The target is a DUF3024 domain-containing protein from Actinopolymorpha pittospori.

Target sequence (its residues carry no prefix): MTINDALGAVEARLAARRDTSETYARKLKDRLDGLYETKVYELGDTWAVQVRYPQDRTTWLTIRCVMYDDKPHWEWSRWLRSIADGDDLEAVVVYLRRLFAGQLT

Starting antibody Fv (heavy chain H: and light chain L:, each numbered sequentially): VH: EVKLLESGGGLVKPGGSLKLSCTASGITIRYDVMSWVRQIPEKRLEWVASINVEGETAYPDSVAGRFTISRDNVRNILYLQMSSLRSEDTALYYCARTNGPSYWGQGTLVTVSS VL: DIVMTQAAFSNPVTLGTSASISCRSTKSLTDALGRPYLYWYLQKPGQSPQLLIYQGYRRASGVPNRFSSSGSGTDFTLRISRVEAEDVGVYYCAQNEDGRITFGGGTKLEIK

Predicted starting complex, target first:
């Protein structure tokens, strides 16, 4: 293995980590389009989706896509309460419906 | 890899004050929930403070009003300011990241004795 | 306040057999999807706590699959199959409600 091959492997691994978090965040935004007003943006070493509260248009919920053991997870940004595994976008929809219906704290 | 290193423990008289520090590497504590947990040797673990991503804090009744958690996001250091110390505050104090997979330091010993 | 209850000792176990450690909470520890959000730690003698299971069922990195967690609502069990000498220590369950953490009293695992 050459030095150029080793550098290429490192660069590919770093790009995969960034792409994974961003890819999941954009997938979540796409899934929430039509249900809620959303934004996606980079947040530290992760990517996040902001969802506007339907009942309070001045308030946003931030859901962070974090990588734990190279696996994506959705967490609420304030106390990082777990929401769902990153590949389970429907679980995030269920969570948001219950949260906005006042069925969660 | 994540490393948390506590410091600032020692011997202090009842009613005294002490400030613990936790130097973090491998994570940026600005984006995590950080906590202090203490343990009297061979006894249960007891949570004593948390600080969230937005700087909100939480404490149990046993230390509320006496302990203050804070952090320096630039230097990546977590603090626990302890005041009005009592003998029951004697413990090994751990710094921890407590969201998702937790990481713990090795602890710093605080002894409150006459 | 949430109370987490564990027995102080497990029955001593023979190496290579299974052990179970129980944990009970006074409040349901169910996430929005009905899954438990409970943590399990091992504290080996002279060491800081080591995470085994987080958010109910996820094994921490490097934790072998002979460790598993089950249960729901208020009753939870950590199962250790094929117990090894390195498993000796105190096992804690814990909950974390928006940064407010409650630990069980710990269960000491002993080898015969």
């Amino acid at each position: 293995m050459t030095i150029n091959d080793a550098l290429g492997a490192v660069e590919a691994r770093l790009a995969a980590r960034r792409d994974t978090s961003e890819t999941y965040a954009r997938k979540l935004k796409d899934r929430l389009d039509g249900l809620y007003e959303t934004k996606v943006y980079e947040l530290g070493d992760t990517w996040a989706v902001q969802v506007r509260y339907p009942q309070d248009r001045t308030t946003w919920l931030t859901i962070r896509c974090v990588m734990y053991d190279d696996k994506p997870h959705w967490e609420w940004s304030r106390w990082l309460r777990s929401i769902a595994d990153g590949d389970d976008l429907e679980a995030v929809v269920v969570y948001l419906r219950r949260l906005f219906a006042g069925q969660l704290t | 890899e994540v490393k948390l290193l506590e410091s600032g423990g020692g011997l202090v008289k009842p009613g005294g004050s002490l400030k613990l520090s936790c130097t973090a590497s491998g994570i940026t504590i600005r984006y995590d929930v950080m906590s202090w947990v203490r343990q009297i040797p061979e006894k249960r673990l007891e949570w004593v403070a948390s600080i969230n991503v937005e700087g909100e804090t939480a404490y149990p009744d046993s230390v509320a009003g006496r302990f203050t958690i804070s952090r320096d996001n630039v230097r990546n250091i977590l603090y626990l300011q302890m005041s009005s110390l009592r003998s029951e505050d004697t413990a090994l104090y751990y710094c921890a990241r407590t969201n998702g997979p937790s990481y713990w330091g090795q602890g710093t010993l605080v002894t409150v004795s006459s | 306040d949430i109370v987490m209850t564990q027995a102080a000792f497990s029955n001593p176990v023979t190496l290579g057999t299974s052990a179970s450690i129980s944990c009970r909470s006074t409040k349901s520890l169910t996430d929005a999807l009905g899954r438990p959000y409970l943590y399990w730690y091992l504290q080996k003698p002279g060491q800081s706590p080591q995470l085994l299971i987080y958010q109910g069922y996820r094994r921490a990195s490097g934790v072998p699959n002979r460790f598993s967690s089950s249960g729901s609502g208020t009753d939870f069990t950590l199962r250790i199959s094929r117990v090894e000498a390195e498993d000796v220590g105190v096992y804690y369950c814990a909950q974390n409600e928006d940064g407010r953490i409650t630990f069980g009293g710990g269960t000491k695992l002993e080898i015969k």

Every structure and outcome here is a computed prediction, not a measurement.

## Mutant 1: L:D98->Y

L:D98, in CDR-L3, rests against the target's W79 and forms a salt bridge with R81. With tyrosine in its place, predicted affinity rises, and this mutant becomes the running best. The ring lies against W76, W79 and R81, suggesting that broad aromatic contact is worth more here than the charge pair.

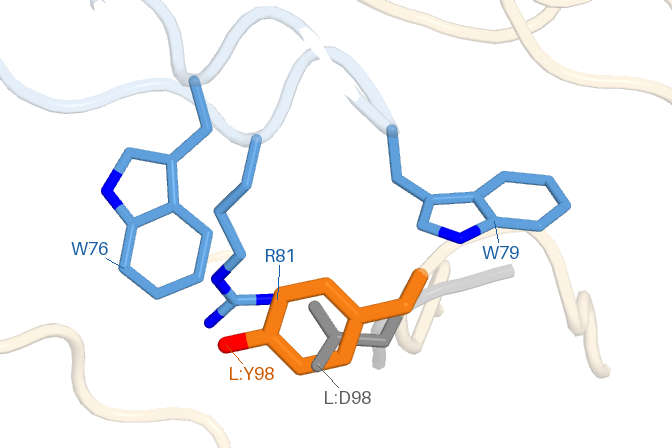
L:D98->Y beside W76, W79 and R81, with the old side chain gray, the new one orange and target residues blue. These views use one predicted model apiece and draw its polar contacts as dashes; the text goes by what most predictions agree on, which may be fewer bonds.

## Mutant 2: H:N99->G and L:R35->I

H:N99 touches L80 and hydrogen-bonds to the backbone of W79, while L:R35 bonds to the backbone of I83. The predicted effect is negative, so neither swap stays. No reliable pose emerges, but neither replacement can form a side-chain hydrogen bond, which may be the cost.

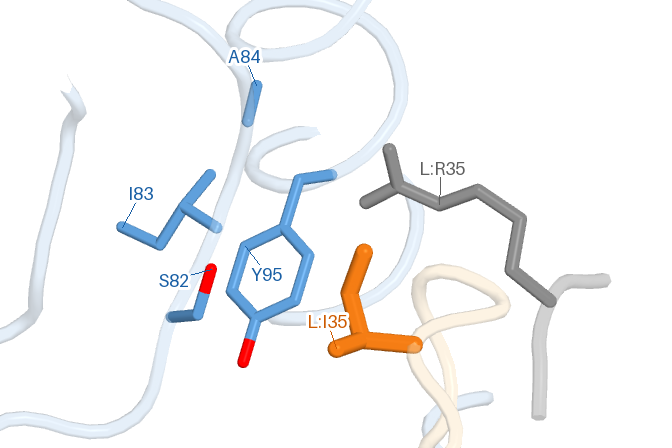
L:R35->I, overlaid on the earlier design's pose, near S82, I83 and A84.

## Mutant 3: L:Y37->A

L:Y37, in CDR-L1, lies against R81 and S82 and hydrogen-bonds to the S82 backbone. Predicted affinity falls, and the tyrosine stays. Alanine makes no lasting contact, probably because it is too short, and a new bond from L:Y98 to R81 does not compensate.

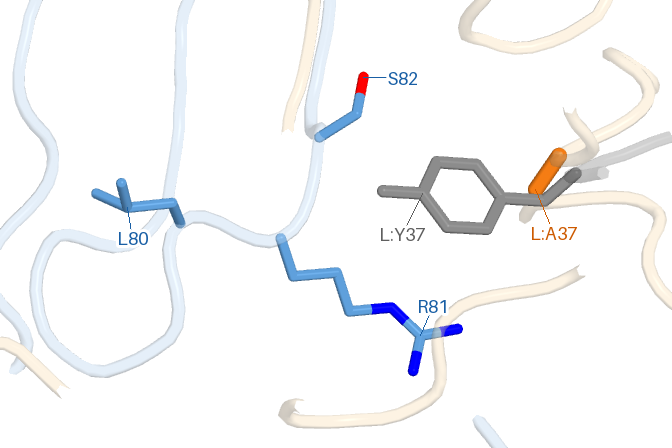
L:Y37->A beside L80, R81 and S82.

## Mutant 4: H:E56->Q and L:Y98->F

H:E56 forms a salt bridge with R78, and L:Y98 covers W76, W79 and R81. Predicted affinity falls sharply, and the pair is dropped. The binder's placement becomes uncertain. Losing the charge, the hydroxyl or both could be responsible, conservative as these swaps look.

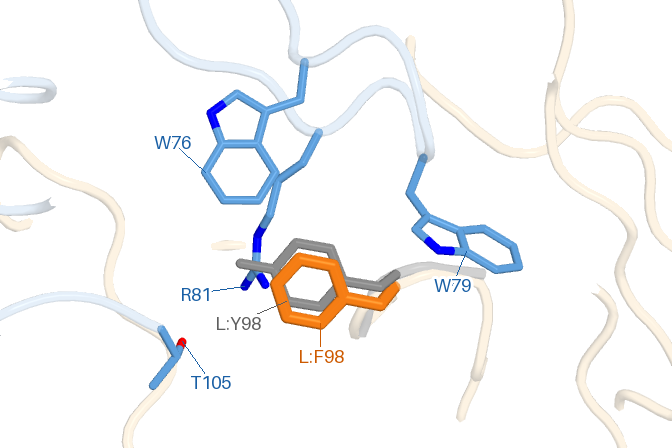
L:Y98->F with W76, W79 and R81.

## Mutant 5: H:N52->A and L:N96->D

H:N52 nestles against R78 and W79 and bonds to the R78 backbone; L:N96 bonds to R81 through its own backbone. Together the swaps have a negative predicted effect and are discarded. Without a dependable pose, the removal of H:N52's amide and the added charge are both suspects.

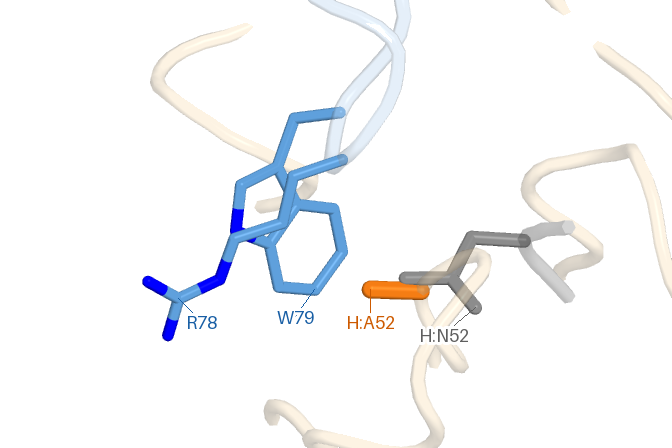
H:N52->A next to R78 and W79.

## Mutant 6: L:L33->K and L:G99->F

L:L33 leans on A91 and V94 in a target helix, while L:G99 grazes W79. The predicted effect is strongly negative, leaving the running best unchanged. The complex cannot be modelled with confidence. Lysine may put charge on a nonpolar patch, or phenylalanine may crowd a space that suits glycine.

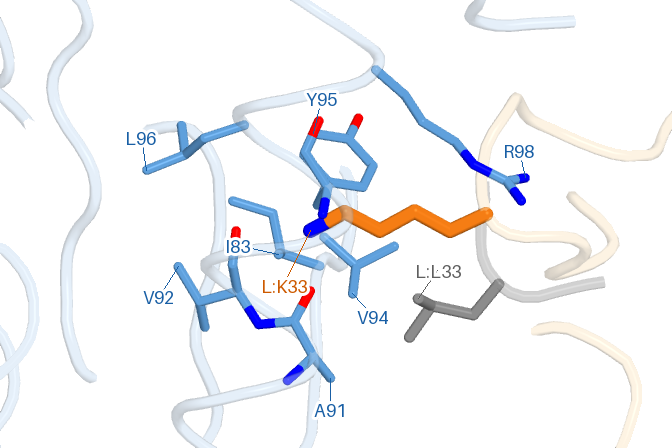
L:L33->K, overlaid on the earlier design's pose, near A91, V94 and Y95.

## Mutant 7: H:V53->L and L:A32->F

H:V53 only brushes S77, R78 and L80. L:A32 touches Y95 and L104, and its backbone bonds to R98. Predicted affinity rises, and both swaps join the running best.

H:L53 now settles on L80, and L:F32 spreads over V94, Y95, R98 and L104. Elsewhere, H:D32 gains a salt bridge with R64 as H:E54 loses one with R78. Fuller nonpolar contact probably helps, though neither swap can be credited alone.

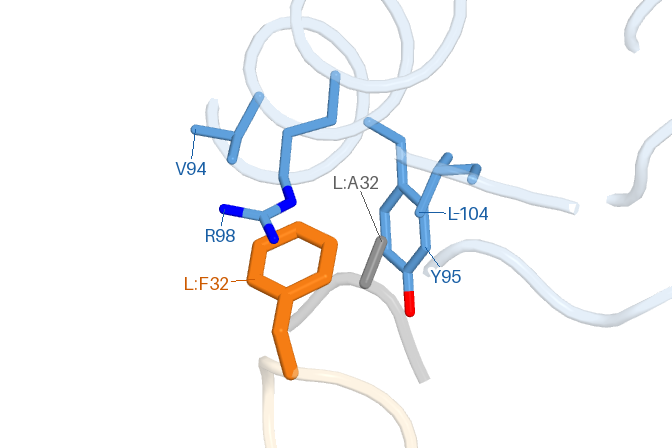
L:A32->F among V94, Y95, R98 and L104.

## Mutant 8: H:A58->V and L:F32->Y

H:A58 just reaches W79, while L:F32 sits against V94, Y95, R98 and L104. The predicted effect is positive, and both swaps carry forward.

H:V58 presses against W79. L:Y32 contacts I83, A91, V94 and Y95, hydrogen-bonds to the backbones of I83 and A91, and bonds to R98 through its own backbone. The hydroxyl plausibly anchors the ring, although the valine may share the credit.

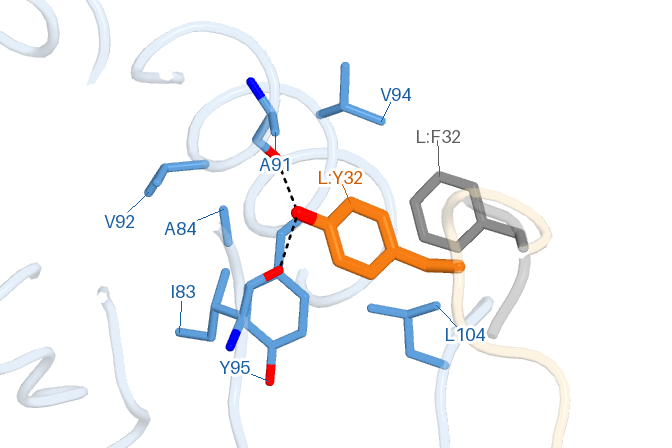
L:F32->Y among I83, A91, V94 and Y95.

## Mutant 9: L:D31->T

L:D31, in CDR-L1, has no consistent contact with the target. Predicted affinity falls steeply, so aspartate stays. Threonine makes no stable contact either, but neighbouring L:Y32 loses its packing against A91 and its backbone bond to R98. The aspartate may help hold the loop in shape.

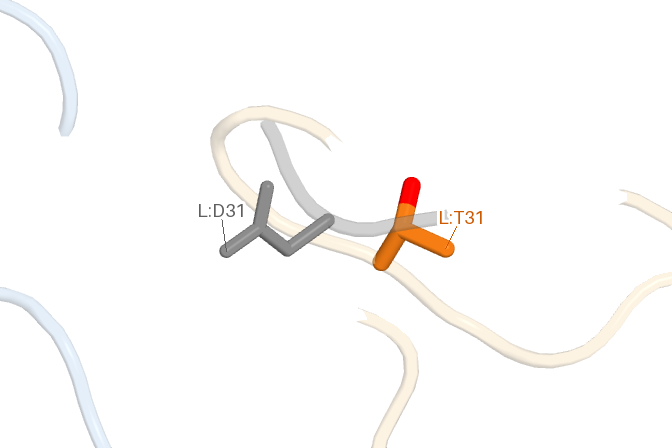
L:D31->T, with no target residue close enough to draw.

## Mutant 10: H:S50->A and L:Y32->F

H:S50 touches W79, and L:Y32 bonds to the I83 and A91 backbones. This pair has a negative predicted effect and is set aside. H:A50 only skims W79, while L:F32 returns to its earlier contacts without those bonds. That fits a useful role for the tyrosine hydroxyl but does not isolate it.

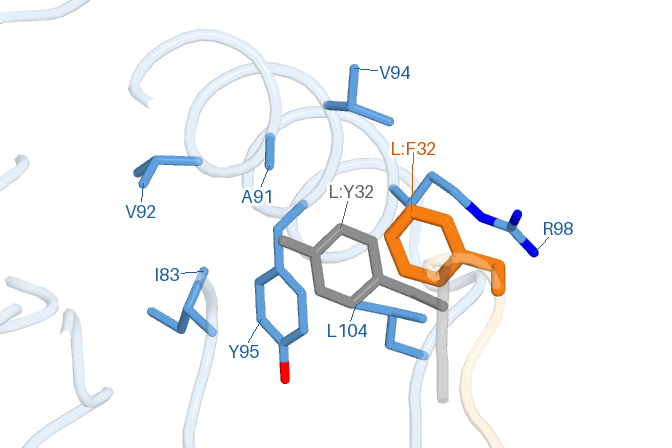
L:Y32->F near I83, A91, Y95 and L104.

## Mutant 11: H:N99->G and L:P36->A

In the running best, H:N99 bonds to Y68 and touches L80; L:P36 has no persistent target contact. Predicted affinity falls a long way, and neither swap is kept. Neither new residue holds on to the target, and L:Y32 loses I83. The missing asparagine side chain, a looser CDR-L1 without proline, or both could explain it.

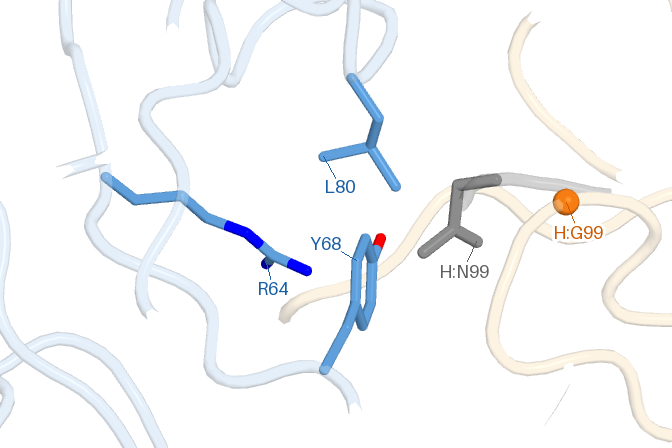
H:N99->G with R64, Y68 and L80.

## Mutant 12: H:G100->N

H:G100, in CDR-H3, makes glancing contact with Y68. The predicted effect is negative, so glycine remains. The new residue's backbone bonds to Y68, but H:N99 loses both Y68 and L80. Adding a side chain seems to disturb a more useful neighbour.

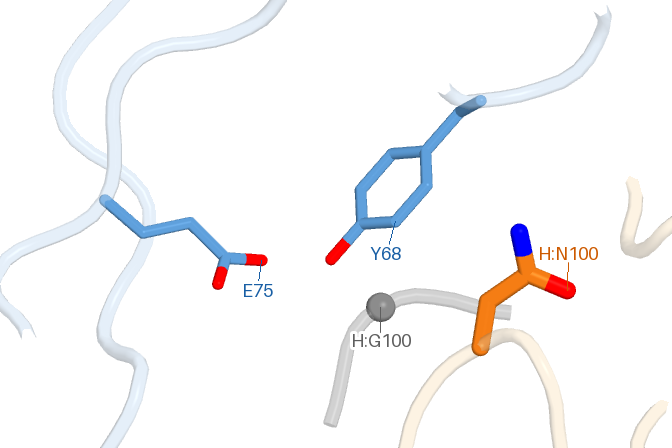
H:G100->N near Y68 and E75.

## Mutant 13: L:Y32->A and L:Y98->D

Both tyrosines revert to their starting residues: L:Y32 spans I83 and the helix, and L:Y98 covers W76, W79 and R81. Predicted affinity falls heavily, and the tyrosines stay. Alanine keeps only Y95 and the backbone bond to R98; aspartate regains the R81 salt bridge but loses W76. The reduced aromatic contact is the likely cause.

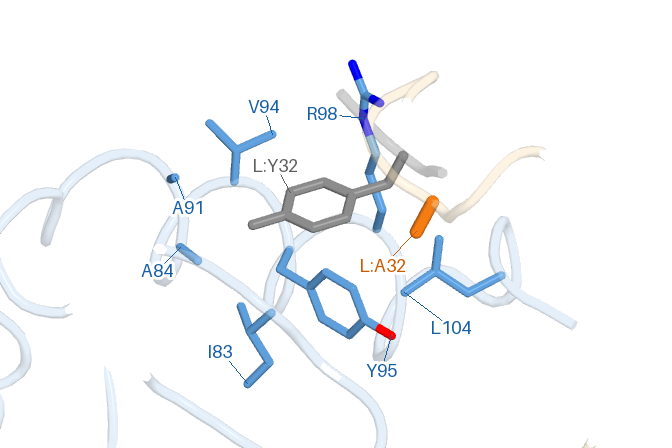
L:Y32->A among I83, A91, Y95 and R98.

## Mutant 14: H:V33->F and H:P101->L

H:V33 fits against W79 and L80, and H:P101 against Y68. The predicted effect is strongly negative, and both swaps are rejected. There is no trustworthy pose to inspect. Phenylalanine may be too bulky, or losing proline may reshape CDR-H3.

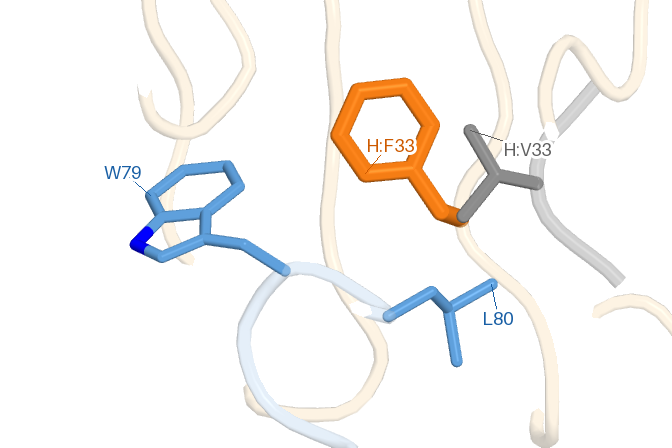
H:V33->F beside W79 and L80.

## Mutant 15: L:R35->D

L:R35 now lightly touches I83 and A84. With its charge reversed, predicted affinity falls sharply, so arginine stays. Aspartate finds no lasting partner, and L:Y32 loses its bonds to I83 and A91. A negative charge near the target's D85 may push CDR-L1 out of position.

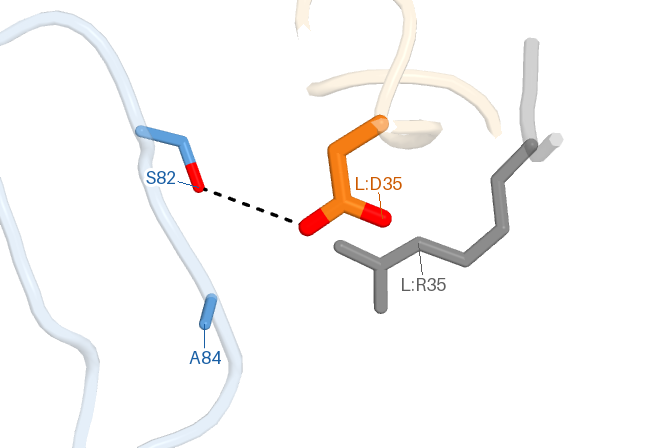
L:R35->D near S82 and A84, with the old binder overlaid on the new pose.

## Mutant 16: L:Y32->D

L:Y32 lies against I83, A91, V94 and Y95. This single swap has a large negative predicted effect and is dropped. Aspartate keeps the backbone bond to R98 but otherwise touches only L104. A short, charged side chain appears poorly matched to this mostly nonpolar surface.

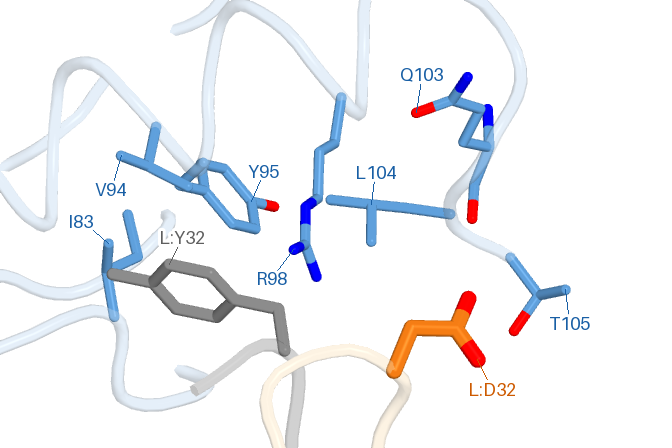
L:Y32->D with I83, Y95, R98 and L104.

## Mutant 17: H:V33->I and H:L53->K

Both old residues contact L80, and H:V33 also meets W79. Predicted affinity falls far below that of the running best, which stands. The pose is too uncertain to read. Lysine's charge may be unwelcome beside L80, and H:V33 may have no room to grow, though neither larger residue is tested there alone.

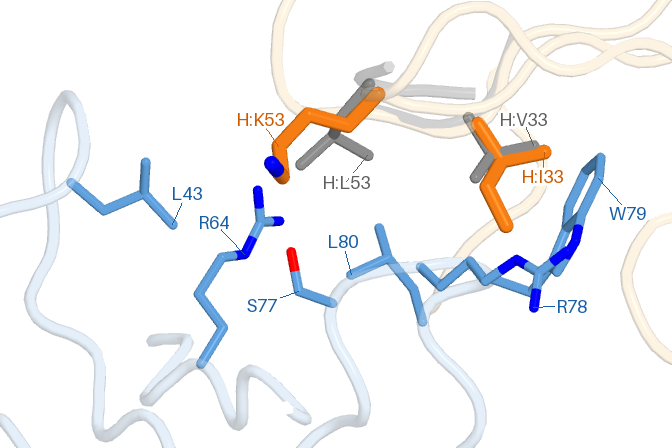
H:V33->I and H:L53->K around R78, W79 and L80.

## Mutant 18: H:S50->R and L:Y54->R

H:S50 sits against W79, while framework residue L:Y54 skims Y68, D69 and H73. The predicted effect is strongly negative, and neither swap is adopted. H:R50 still touches W79 and L:R54 meets Y68, but H:N52 no longer rests on R78, H:L53 leaves L80 and H:N99 loses its Y68 bond. One or both long, charged side chains may unsettle the heavy chain's fit.

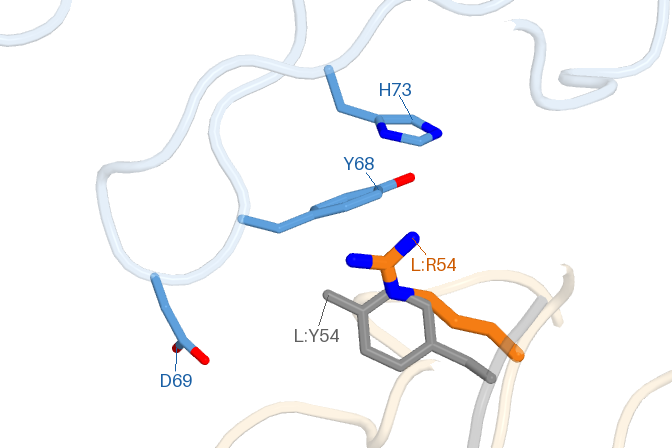
L:Y54->R beside Y68, D69 and H73.

## What this target wants

The best design overall is mutant 8, which carries H:V53->L, H:A58->V, L:A32->Y and L:D98->Y. Its predicted affinity is far above that of the start, and its interface is modelled with moderate confidence.

Final sequence: VH: EVKLLESGGGLVKPGGSLKLSCTASGITIRYDVMSWVRQIPEKRLEWVASINLEGETVYPDSVAGRFTISRDNVRNILYLQMSSLRSEDTALYYCARTNGPSYWGQGTLVTVSS VL: DIVMTQAAFSNPVTLGTSASISCRSTKSLTDYLGRPYLYWYLQKPGQSPQLLIYQGYRRASGVPNRFSSSGSGTDFTLRISRVEAEDVGVYYCAQNEYGRITFGGGTKLEIK

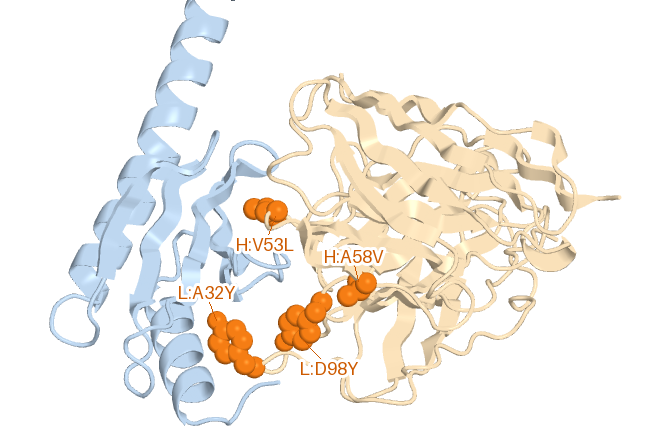
The whole final complex, with the target pale blue, the binder pale orange and side chains that differ from the start as orange spheres.

The predictions favor two light-chain tyrosines. L:Y32 combines nonpolar contact around I83, A91, V94 and Y95 with hydrogen bonds to the target backbone, while L:Y98 covers W76, W79 and R81.

Around W79 and L80, they favor modest aliphatic side chains at H:V33, H:L53 and H:V58, alongside a small H:S50. Polar partners complete the site: H:N52 and H:E56 at R78, L:Y37 at S82, H:N99 at Y68, H:D32 at R64 and L:R58 at D85.

They also favor keeping L:D31, L:R35 and H:G100, which scarcely touch the target but seem to position residues that do. They disfavor trimming the interface tyrosines or placing aspartate at L:Y32 or L:R35. Less certainly, since the evidence comes from paired swaps, they argue against enlarging H:V33 or H:S50 and against putting lysine on the nonpolar patches.